The target is a helix-turn-helix protein from Hyphomicrobiales, possibly just one domain of it: MTTAAQLAQWRDKAGVTPVQMAAAMGISPAIYADLEAGTLPIEPIHGVAAKWALLRIAVETHDGEIAAMDTELLQLVLAASRLIGRLGDTCG

The starting design is an antibody Fv: VH: QVQLVESGPGLVQPSQSLSITCTVSGFSMTYQHMHWVRQSPGKGLEWLGVISSEGELAYNAAFISRLSITKDNSKSQVFFKMNSLQPNDTAVYYCDRAKSPRGRMDYWGQGTLVTVSA VL: DVLMTQSPLSLPVSLGDQASISCRSSQTLLDSDGNTYLEWYLQKPGQSPKLLIYKVSERRYGVPDRFSGSGSGTDFTLKISRVEAEDLGVYYCFQGTHLPYTFGGGTKLEIK

Co-folded model of the target and the binder:
Amino acid sequence: MTTAAQLAQWRDKAGVTPVQMAAAMGISPAIYADLEAGTLPIEPIHGVAAKWALLRIAVETHDGEIAAMDTELLQLVLAASRLIGRLGDTCG
Amino acid sequence: QVQLVESGPGLVQPSQSLSITCTVSGFSMTYQHMHWVRQSPGKGLEWLGVISSEGELAYNAAFISRLSITKDNSKSQVFFKMNSLQPNDTAVYYCDRAKSPRGRMDYWGQGTLVTVSA
Amino acid sequence: DVLMTQSPLSLPVSLGDQASISCRSSQTLLDSDGNTYLEWYLQKPGQSPKLLIYKVSERRYGVPDRFSGSGSGTDFTLKISRVEAEDLGVYYCFQGTHLPYTFGGGTKLEIK
């Protein structure tokens, strides 16, 4: 369950502006600003979009700790990475 | 690998301009801020300025009249220009990648020594 | 400009000792946004500075937990619980609250 305070903390630790976070989430800056301010309710889809944004930013900045800020995201990334690695073993 | 490489002139005559190019690799400057810092025996570490990920500038007021920072995201380069150099501008100049326009300079170049002849 | 005063200027230690480095600012580093933008950097001989701690107490990923930062307002401390040879060098505090951002003068951690 993602909160407005958590969105703000994630964005701050990732080192991006609200406009940049909104773009990475695929929403307008106005909507993002309201989510972070707590004046618009955070729906489950916003939480999913925020985790996607963290992953994109982590890759683009070469900074894996950004994706590690959420336990569920980290565990999913690690599991997916192991499964993807098996594809390489099978081919090679 | 995140890498930052400063390229500068080495020796500068008094009153001339200094131009340094910082070439970055291993990350996109889209989300990152770029700071400039210099280090000298007499003044230690001095913060000179920052260009934010979105292109916003802040300069140290002591240098604002003679300092210009620009960047070209498509070339992965940041440009530092300082006019009217004097011998006390002799220092190692660093470009830094940062997570904040206020600091968090998590990657530093090796620095380039600029000597202003007396 | 905010003056950042470090003490001591030189800190001789034996390996395994605890070390404590002080940084005092001439103005509060608590910003109106509720954050305190105080950082610690280590410069080993012949190297560029490396970020250790930001926002007073947040360790950069990969920094050992024997490093800890604390403080508030104008008084800040970096502690090293068990000094190792790789910890030797000059430590700088830095503030990002007030323009222009400023560094402390450094504290040299060295073997006695």

The site spans two stretches of the target. One runs from D12 to A24, where the G15–V16–T17 loop links two helices. The other runs from I57 to I66, with H62 and D63 in a loop between helices. At the start, heavy Y31 in CDR-H1 touches both stretches, CDR-H2 meets T17 and Q20, CDR-H3 reaches D63 and nearby backbone, and CDR-L2 lies against D12, K13 and E65.

Antibody residues are labelled heavy or light and numbered sequentially along each chain; unlabelled residues are the target's. All structures and binding effects here come from prediction, and none has been measured.

## Variant 1: heavy Y31R

Heavy Y31R ranks far worse than the starting design. The tyrosine packs against V16, Q20, I57, E60 and T61, and with arginine no reliable complex emerges. A flexible, charged side chain is probably a poor substitute for a flat ring on this partly hydrophobic patch.

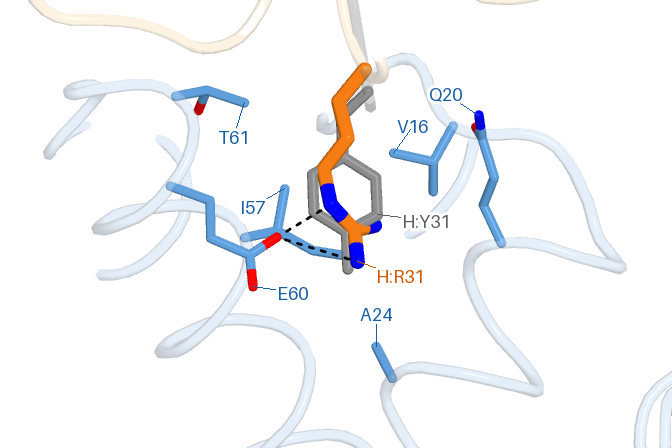
Heavy Y31R near target V16, Q20, I57, E60 and T61, with the old side chain gray, the new one orange and the target's residues blue. In every panel, a dashed line is a polar contact in that particular model; the text goes by what most predictions agree on, which may be fewer bonds.

## Variant 2: heavy S53Y, light Y61L

Together, heavy S53Y and light Y61L are predicted to diminish binding. In CDR-H2, heavy Y53 trades the serine's hydrogen bond to Q20 for one to T17 and packs on both residues. Meanwhile heavy E54 loses its own bond to T17, and heavy Y31 loses V16. Light L61 still rests on E65. The bulky tyrosine may disturb its neighbours, though either mutation could be responsible.

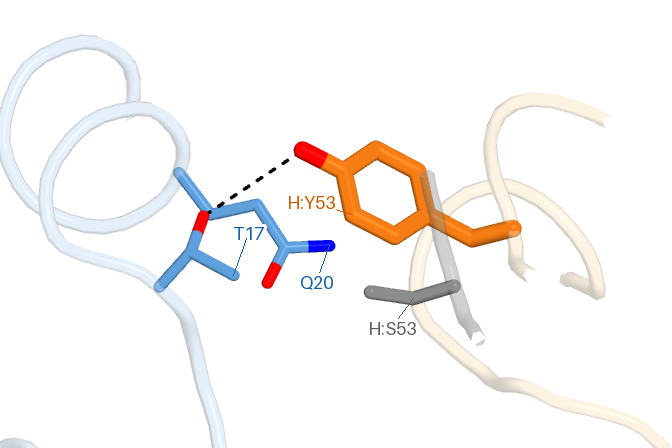
Heavy S53Y with target T17 and Q20.

## Variant 3: heavy R97Q, light Y54G

The variant with heavy R97Q and light Y54G is expected to be a much weaker binder, and its placement becomes uncertain. Heavy R97 in CDR-H3 normally hydrogen-bonds to the T61 backbone, while the framework residue light Y54 only grazes K13. A shorter, neutral glutamine may miss that backbone bond, but glycine could also unsettle the framework.

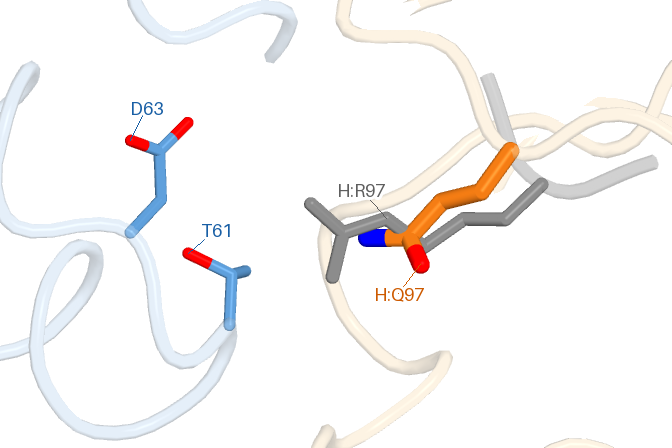
Heavy R97Q with target T61 and D63.

## Variant 4: heavy Y31F, light Y61F

Heavy Y31F plus light Y61F ranks about level with the starting design, which stays in place. Both phenylalanines keep the packing of the tyrosines they replace, although heavy E54 stops packing on T17 and Q20. The rings seem to matter more than the hydroxyls.

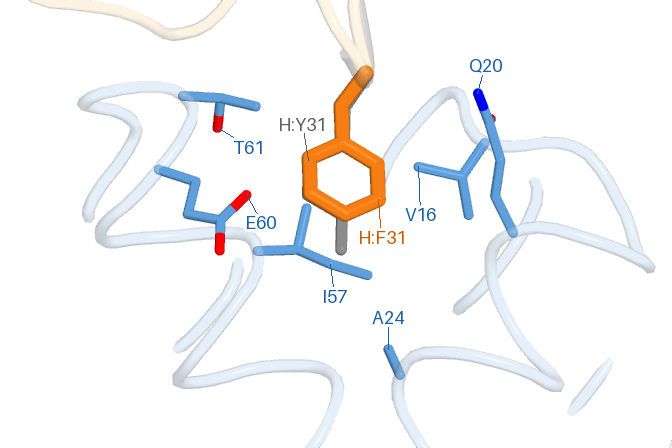
Heavy Y31F with target V16, Q20, I57, E60 and T61.

## Variant 5: heavy Y31E, light Y54L

Combining heavy Y31E with light Y54L is predicted to diminish binding sharply. No dependable pose remains. Glutamate would remove the ring from V16 and I57 and put a negative charge near E60. That fits the earlier results at heavy position 31, though the light-chain leucine may contribute.

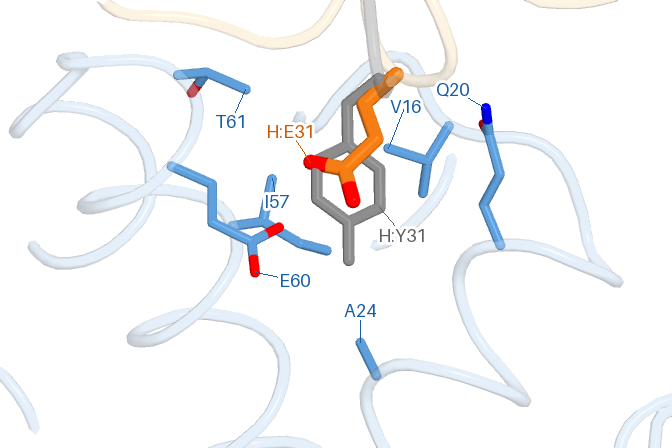
Heavy Y31E with target V16, Q20, I57, E60 and T61.

## Variant 6: light Y61K

Light Y61K alone ranks worse. Lysine beside E65 looks attractive on paper, but it only packs there, as the tyrosine does, and forms no salt bridge. It apparently gives up the ring's broad surface without gaining a charge pair.

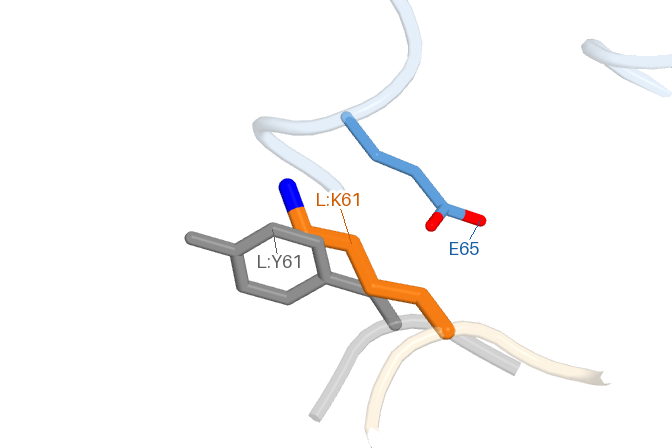
Light Y61K with target E65.

## Variant 7: heavy F27K, light Y54Q

With heavy F27K and light Y54Q, the Fv is expected to be a stronger binder. Heavy position 27 swaps packing on T61 for a backbone-to-backbone hydrogen bond with E60, and light Q54 has no lasting target contact. Heavy V2, R97 and K99 gain packing on D63, T61 and A14 respectively, while light E58 loses its salt bridge to K13.

The new backbone bond does not use lysine's charge, so the benefit may come from a shift in how the Fv sits. Both mutations carry forward into the best design so far.

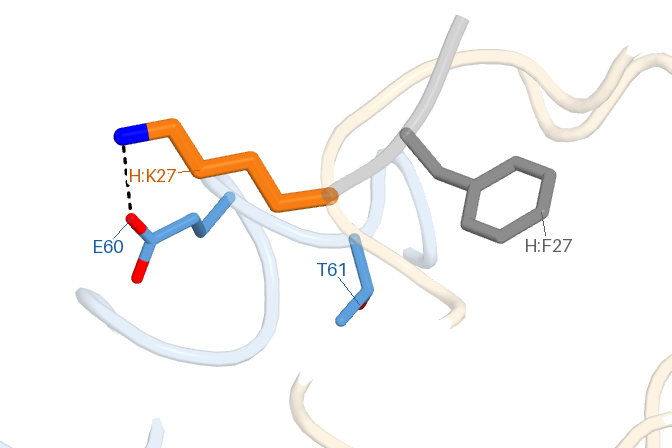
Heavy F27K with target E60 and T61.

## Variant 8: heavy S28N, heavy R97Y

Heavy S28N with heavy R97Y ranks far below the best design so far, without a trustworthy pose. Heavy S28 only brushes T61, but heavy R97 now packs on T61, bonds to its backbone and forms a salt bridge with D63. Tyrosine cannot supply that charge, making it the likelier cause, though again the arginine is not replaced alone.

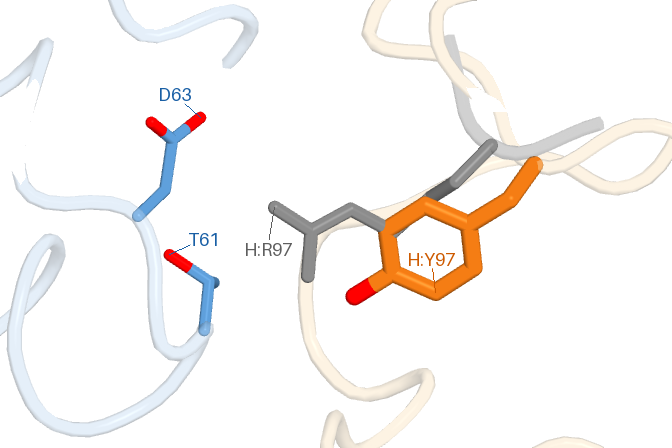
Heavy R97Y with target T61 and D63.

## Variant 9: heavy Q32R

Heavy Q32R is predicted to boost binding. The glutamine in CDR-H1 hydrogen-bonds to the A14 backbone. Arginine keeps that bond, adds one to the G15 backbone and packs on T61, so its length and extra donors plausibly help it span the two stretches. Heavy S28 also settles against T61 and H62.

The gain comes despite heavy K27 and heavy T30 losing their backbone bonds to E60 and Q20. This single mutation is kept.

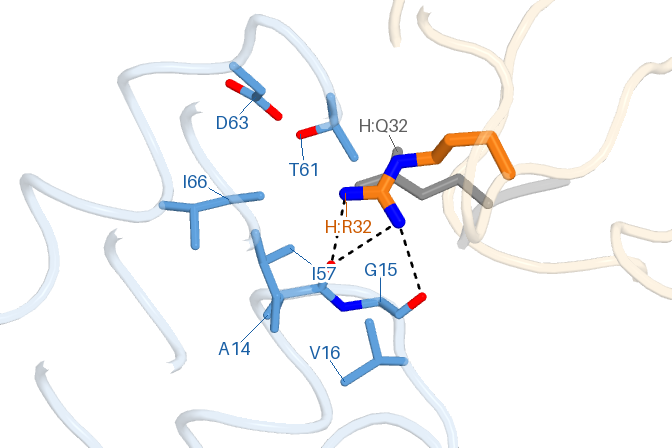
Heavy Q32R with target A14, G15, T61 and D63.

## Variant 10: heavy R32A, heavy D106N

Pairing heavy R32A with heavy D106N ranks much worse, and the complex can no longer be modelled with confidence. Heavy D106 in CDR-H3 lies near the like charges of D63 and E65, so neutralizing it might seem helpful. Any such relief is outweighed, probably because alanine cannot reach A14, G15 and T61 as arginine does. The aspartate could also be supporting its own loop.

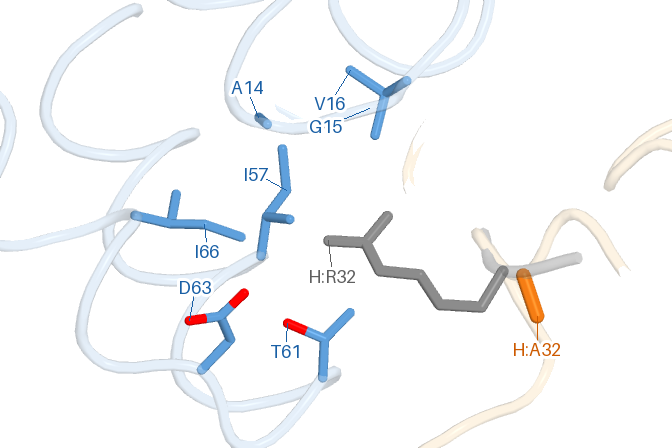
Heavy R32A with target A14, G15, T61 and D63.

## Variant 11: heavy S53P

Heavy S53P leaves predicted binding essentially unchanged and is not kept. In this background the serine hardly reaches Q20, so little seems to be lost when proline makes no consistent contact. Elsewhere, heavy K99 picks up packing on K13.

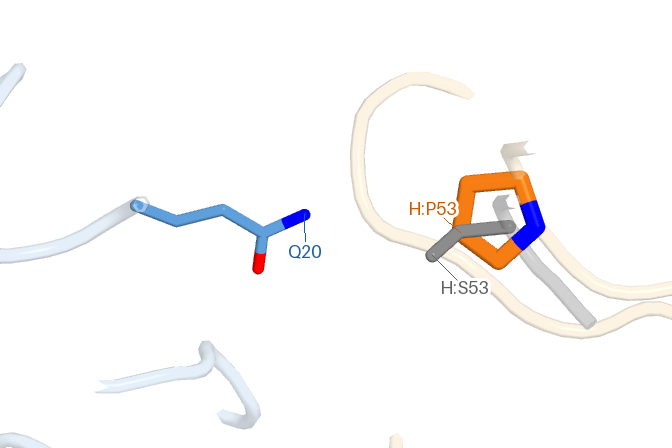
Heavy S53P with target Q20.

## Variant 12: heavy S28A

Heavy S28A ranks about the same as the best design so far. Alanine packs on T61 and H62 just as serine does, suggesting that the hydroxyl adds little. The serine stays.

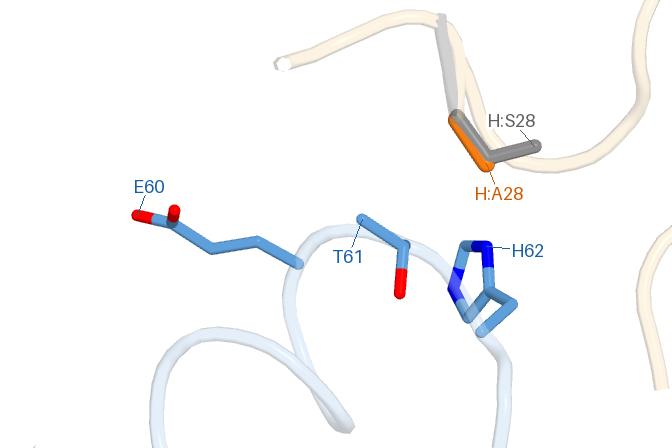
Heavy S28A with target E60, T61 and H62.

## Variant 13: heavy Y107Q, light R60V

Heavy Y107Q and light R60V together make no clear difference to the ranking, and neither is retained. The CDR-H3 tyrosine's hydrogen bond to D63 disappears, as does the CDR-L2 arginine's salt bridge to E65. However, heavy R32 and heavy R97 gain salt bridges to D63, and heavy S53 bonds to Q20. These gains may offset the losses.

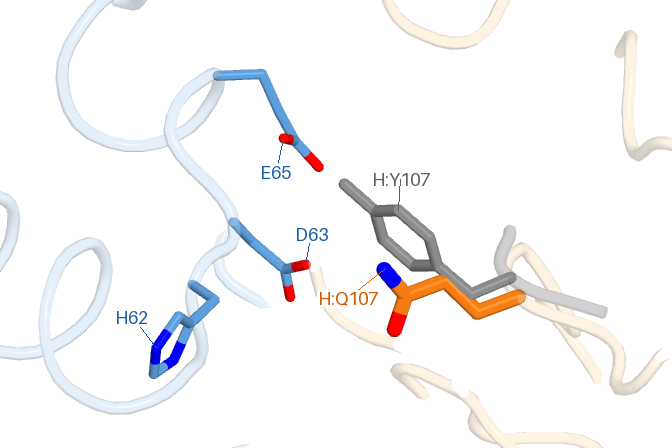
Heavy Y107Q with target H62, D63 and E65.

## Variant 14: heavy K99R, light R60F

The combination of heavy K99R and light R60F ranks better. The CDR-H3 lysine packs on A14, G15 and I66 and pairs with D63. Arginine instead packs on D63, forms salt bridges with both D63 and E65, and hydrogen-bonds to the K13 backbone. Light F60 gives up the E65 salt bridge and has no regular target contact.

Arginine's broad charged head seems well suited to the acidic pair. Heavy R32 and heavy R97 also engage D63, and heavy S53 bonds to Q20, but those changes appear in variant 13 without any improvement. This hints at heavy R99 as the useful mutation without proving it. Both carry forward.

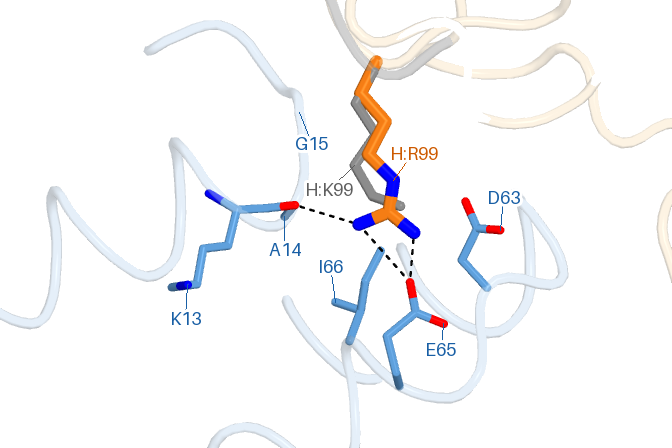
Heavy K99R with target K13, A14, D63, E65 and I66.

## Variant 15: heavy S53L, light E58D

Adding heavy S53L and light E58D gives what is expected to be a weaker binder. Leucine packs on Q20 but cannot keep the serine's hydrogen bond. Light D58 gains a salt bridge to K13, yet remains near the like charge of D12, as the glutamate does. The lost hydrogen bond is a plausible cost, though the two effects cannot be separated.

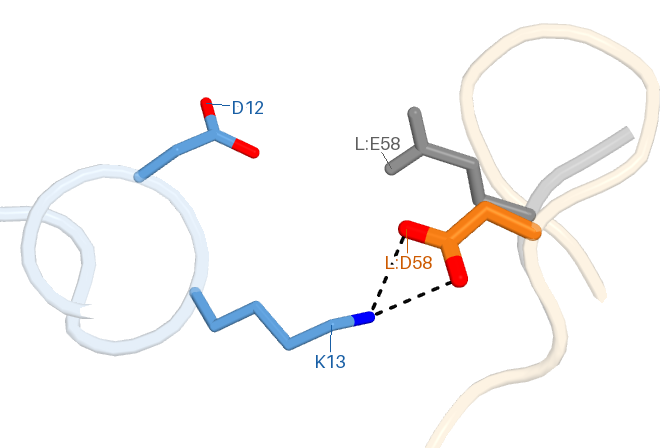
Light E58D with target D12 and K13.

## Variant 16: heavy K27F, heavy T30Y

Heavy K27F with heavy T30Y is predicted to boost binding. Both outgoing CDR-H1 residues make only marginal contact around E60. The restored heavy F27 packs on T61, while heavy Y30 packs on Q20 and bonds to it through its own backbone.

Heavy S28 moves from T61 and H62 to a backbone bond with E60, heavy E54 bonds to T17, and heavy R32 loses its bond to G15. The rings may seat the loop better across both helices. The pair is kept, and the reversal suggests that heavy K27 is not essential.

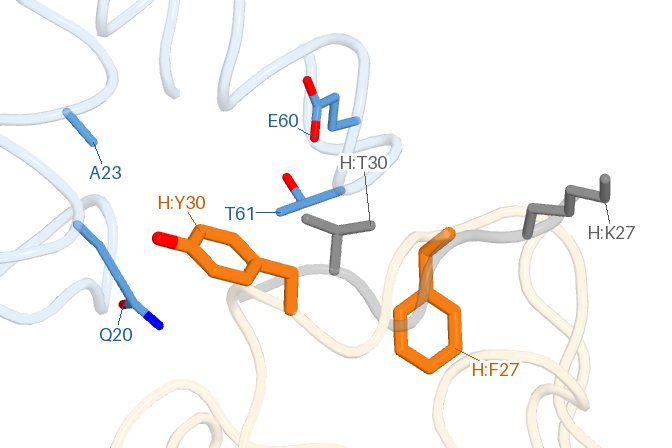
Heavy T30Y and heavy K27F with target Q20, A23, E60 and T61.

## Variant 17: heavy R99K, light Q54Y

Reverting with heavy R99K and light Q54Y ranks worse than the best design so far. Lysine keeps the K13 backbone bond and the salt bridges to D63 and E65, but packs on A14 instead of D63. Light Y54 adds a hydrogen bond to K13, while heavy R97 loses its D63 salt bridge. That loss may matter, but the contacts do not clearly explain the drop.

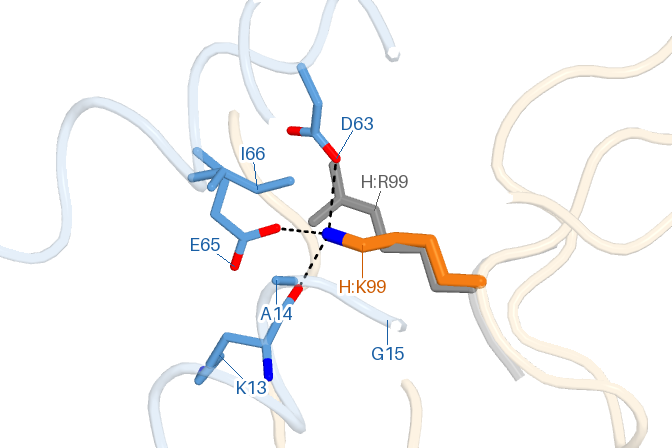
Heavy R99K with target K13, A14, D63 and E65.

## Variant 18: heavy S53G

On its own, heavy S53G is predicted to diminish binding. The serine's hydrogen bond to Q20 goes, and farther away heavy R104 loses its bond to the K13 backbone. Proline is tolerated here when the serine scarcely touches Q20, so the hydroxyl seems valuable only when the pose lets it bond. Glycine may also loosen the loop.

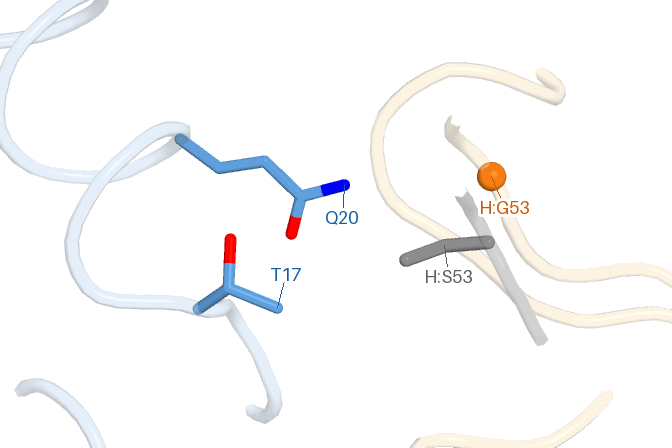
Heavy S53G with target T17 and Q20.

## The resulting design

The best design overall is variant 16: VH: QVQLVESGPGLVQPSQSLSITCTVSGFSMYYRHMHWVRQSPGKGLEWLGVISSEGELAYNAAFISRLSITKDNSKSQVFFKMNSLQPNDTAVYYCDRARSPRGRMDYWGQGTLVTVSA VL: DVLMTQSPLSLPVSLGDQASISCRSSQTLLDSDGNTYLEWYLQKPGQSPKLLIQKVSERFYGVPDRFSGSGSGTDFTLKISRVEAEDLGVYYCFQGTHLPYTFGGGTKLEIK

It differs from the start by heavy T30Y, heavy Q32R, heavy K99R, light Y54Q and light R60F. It ranks far better than the starting design, and its interface is predicted with confidence.

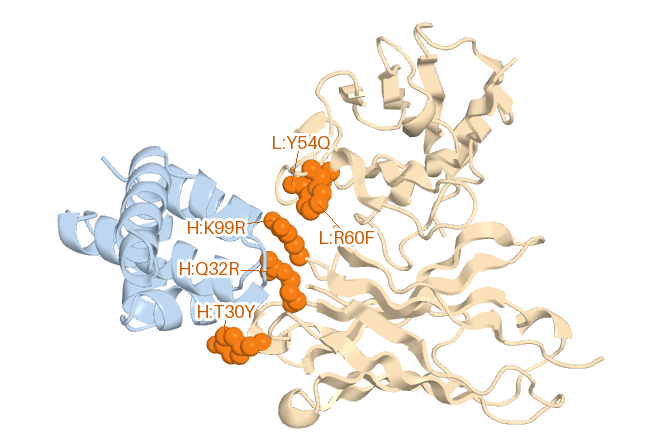
The whole final complex, with the target pale blue, the binder pale orange and the side chains that differ from the start as orange spheres.

## What this target wants

The predictions favor an aromatic ring at heavy position 31, tyrosine or phenylalanine, against V16, Q20, I57, E60 and T61. Rings at heavy 27 and 30 extend that packing as a pair. They also favor arginines at heavy 32, 97 and 99, which gather around D63, reach E65 and donate hydrogen bonds to the backbone of K13, A14 and T61. Of these, only heavy R32 has its benefit shown in isolation.

At the edges, the preference is for a small hydrogen-bonding serine at heavy 53 facing Q20 and a ring at light 61 against E65. Heavy R104 and light K55 pair with D12 in the final model, though neither is varied. Heavy 28 accepts alanine, and light 54 and 60 need no direct target contact.

The changes to avoid are a charge at heavy 31, loss of the arginine at heavy 32 or 97, and glycine or, less certainly, a bulky residue at heavy 53. Positive charge near an acidic residue is not enough by itself, as light Y61K shows: it seems to help where the side chain can reach a specific partner without sacrificing useful packing.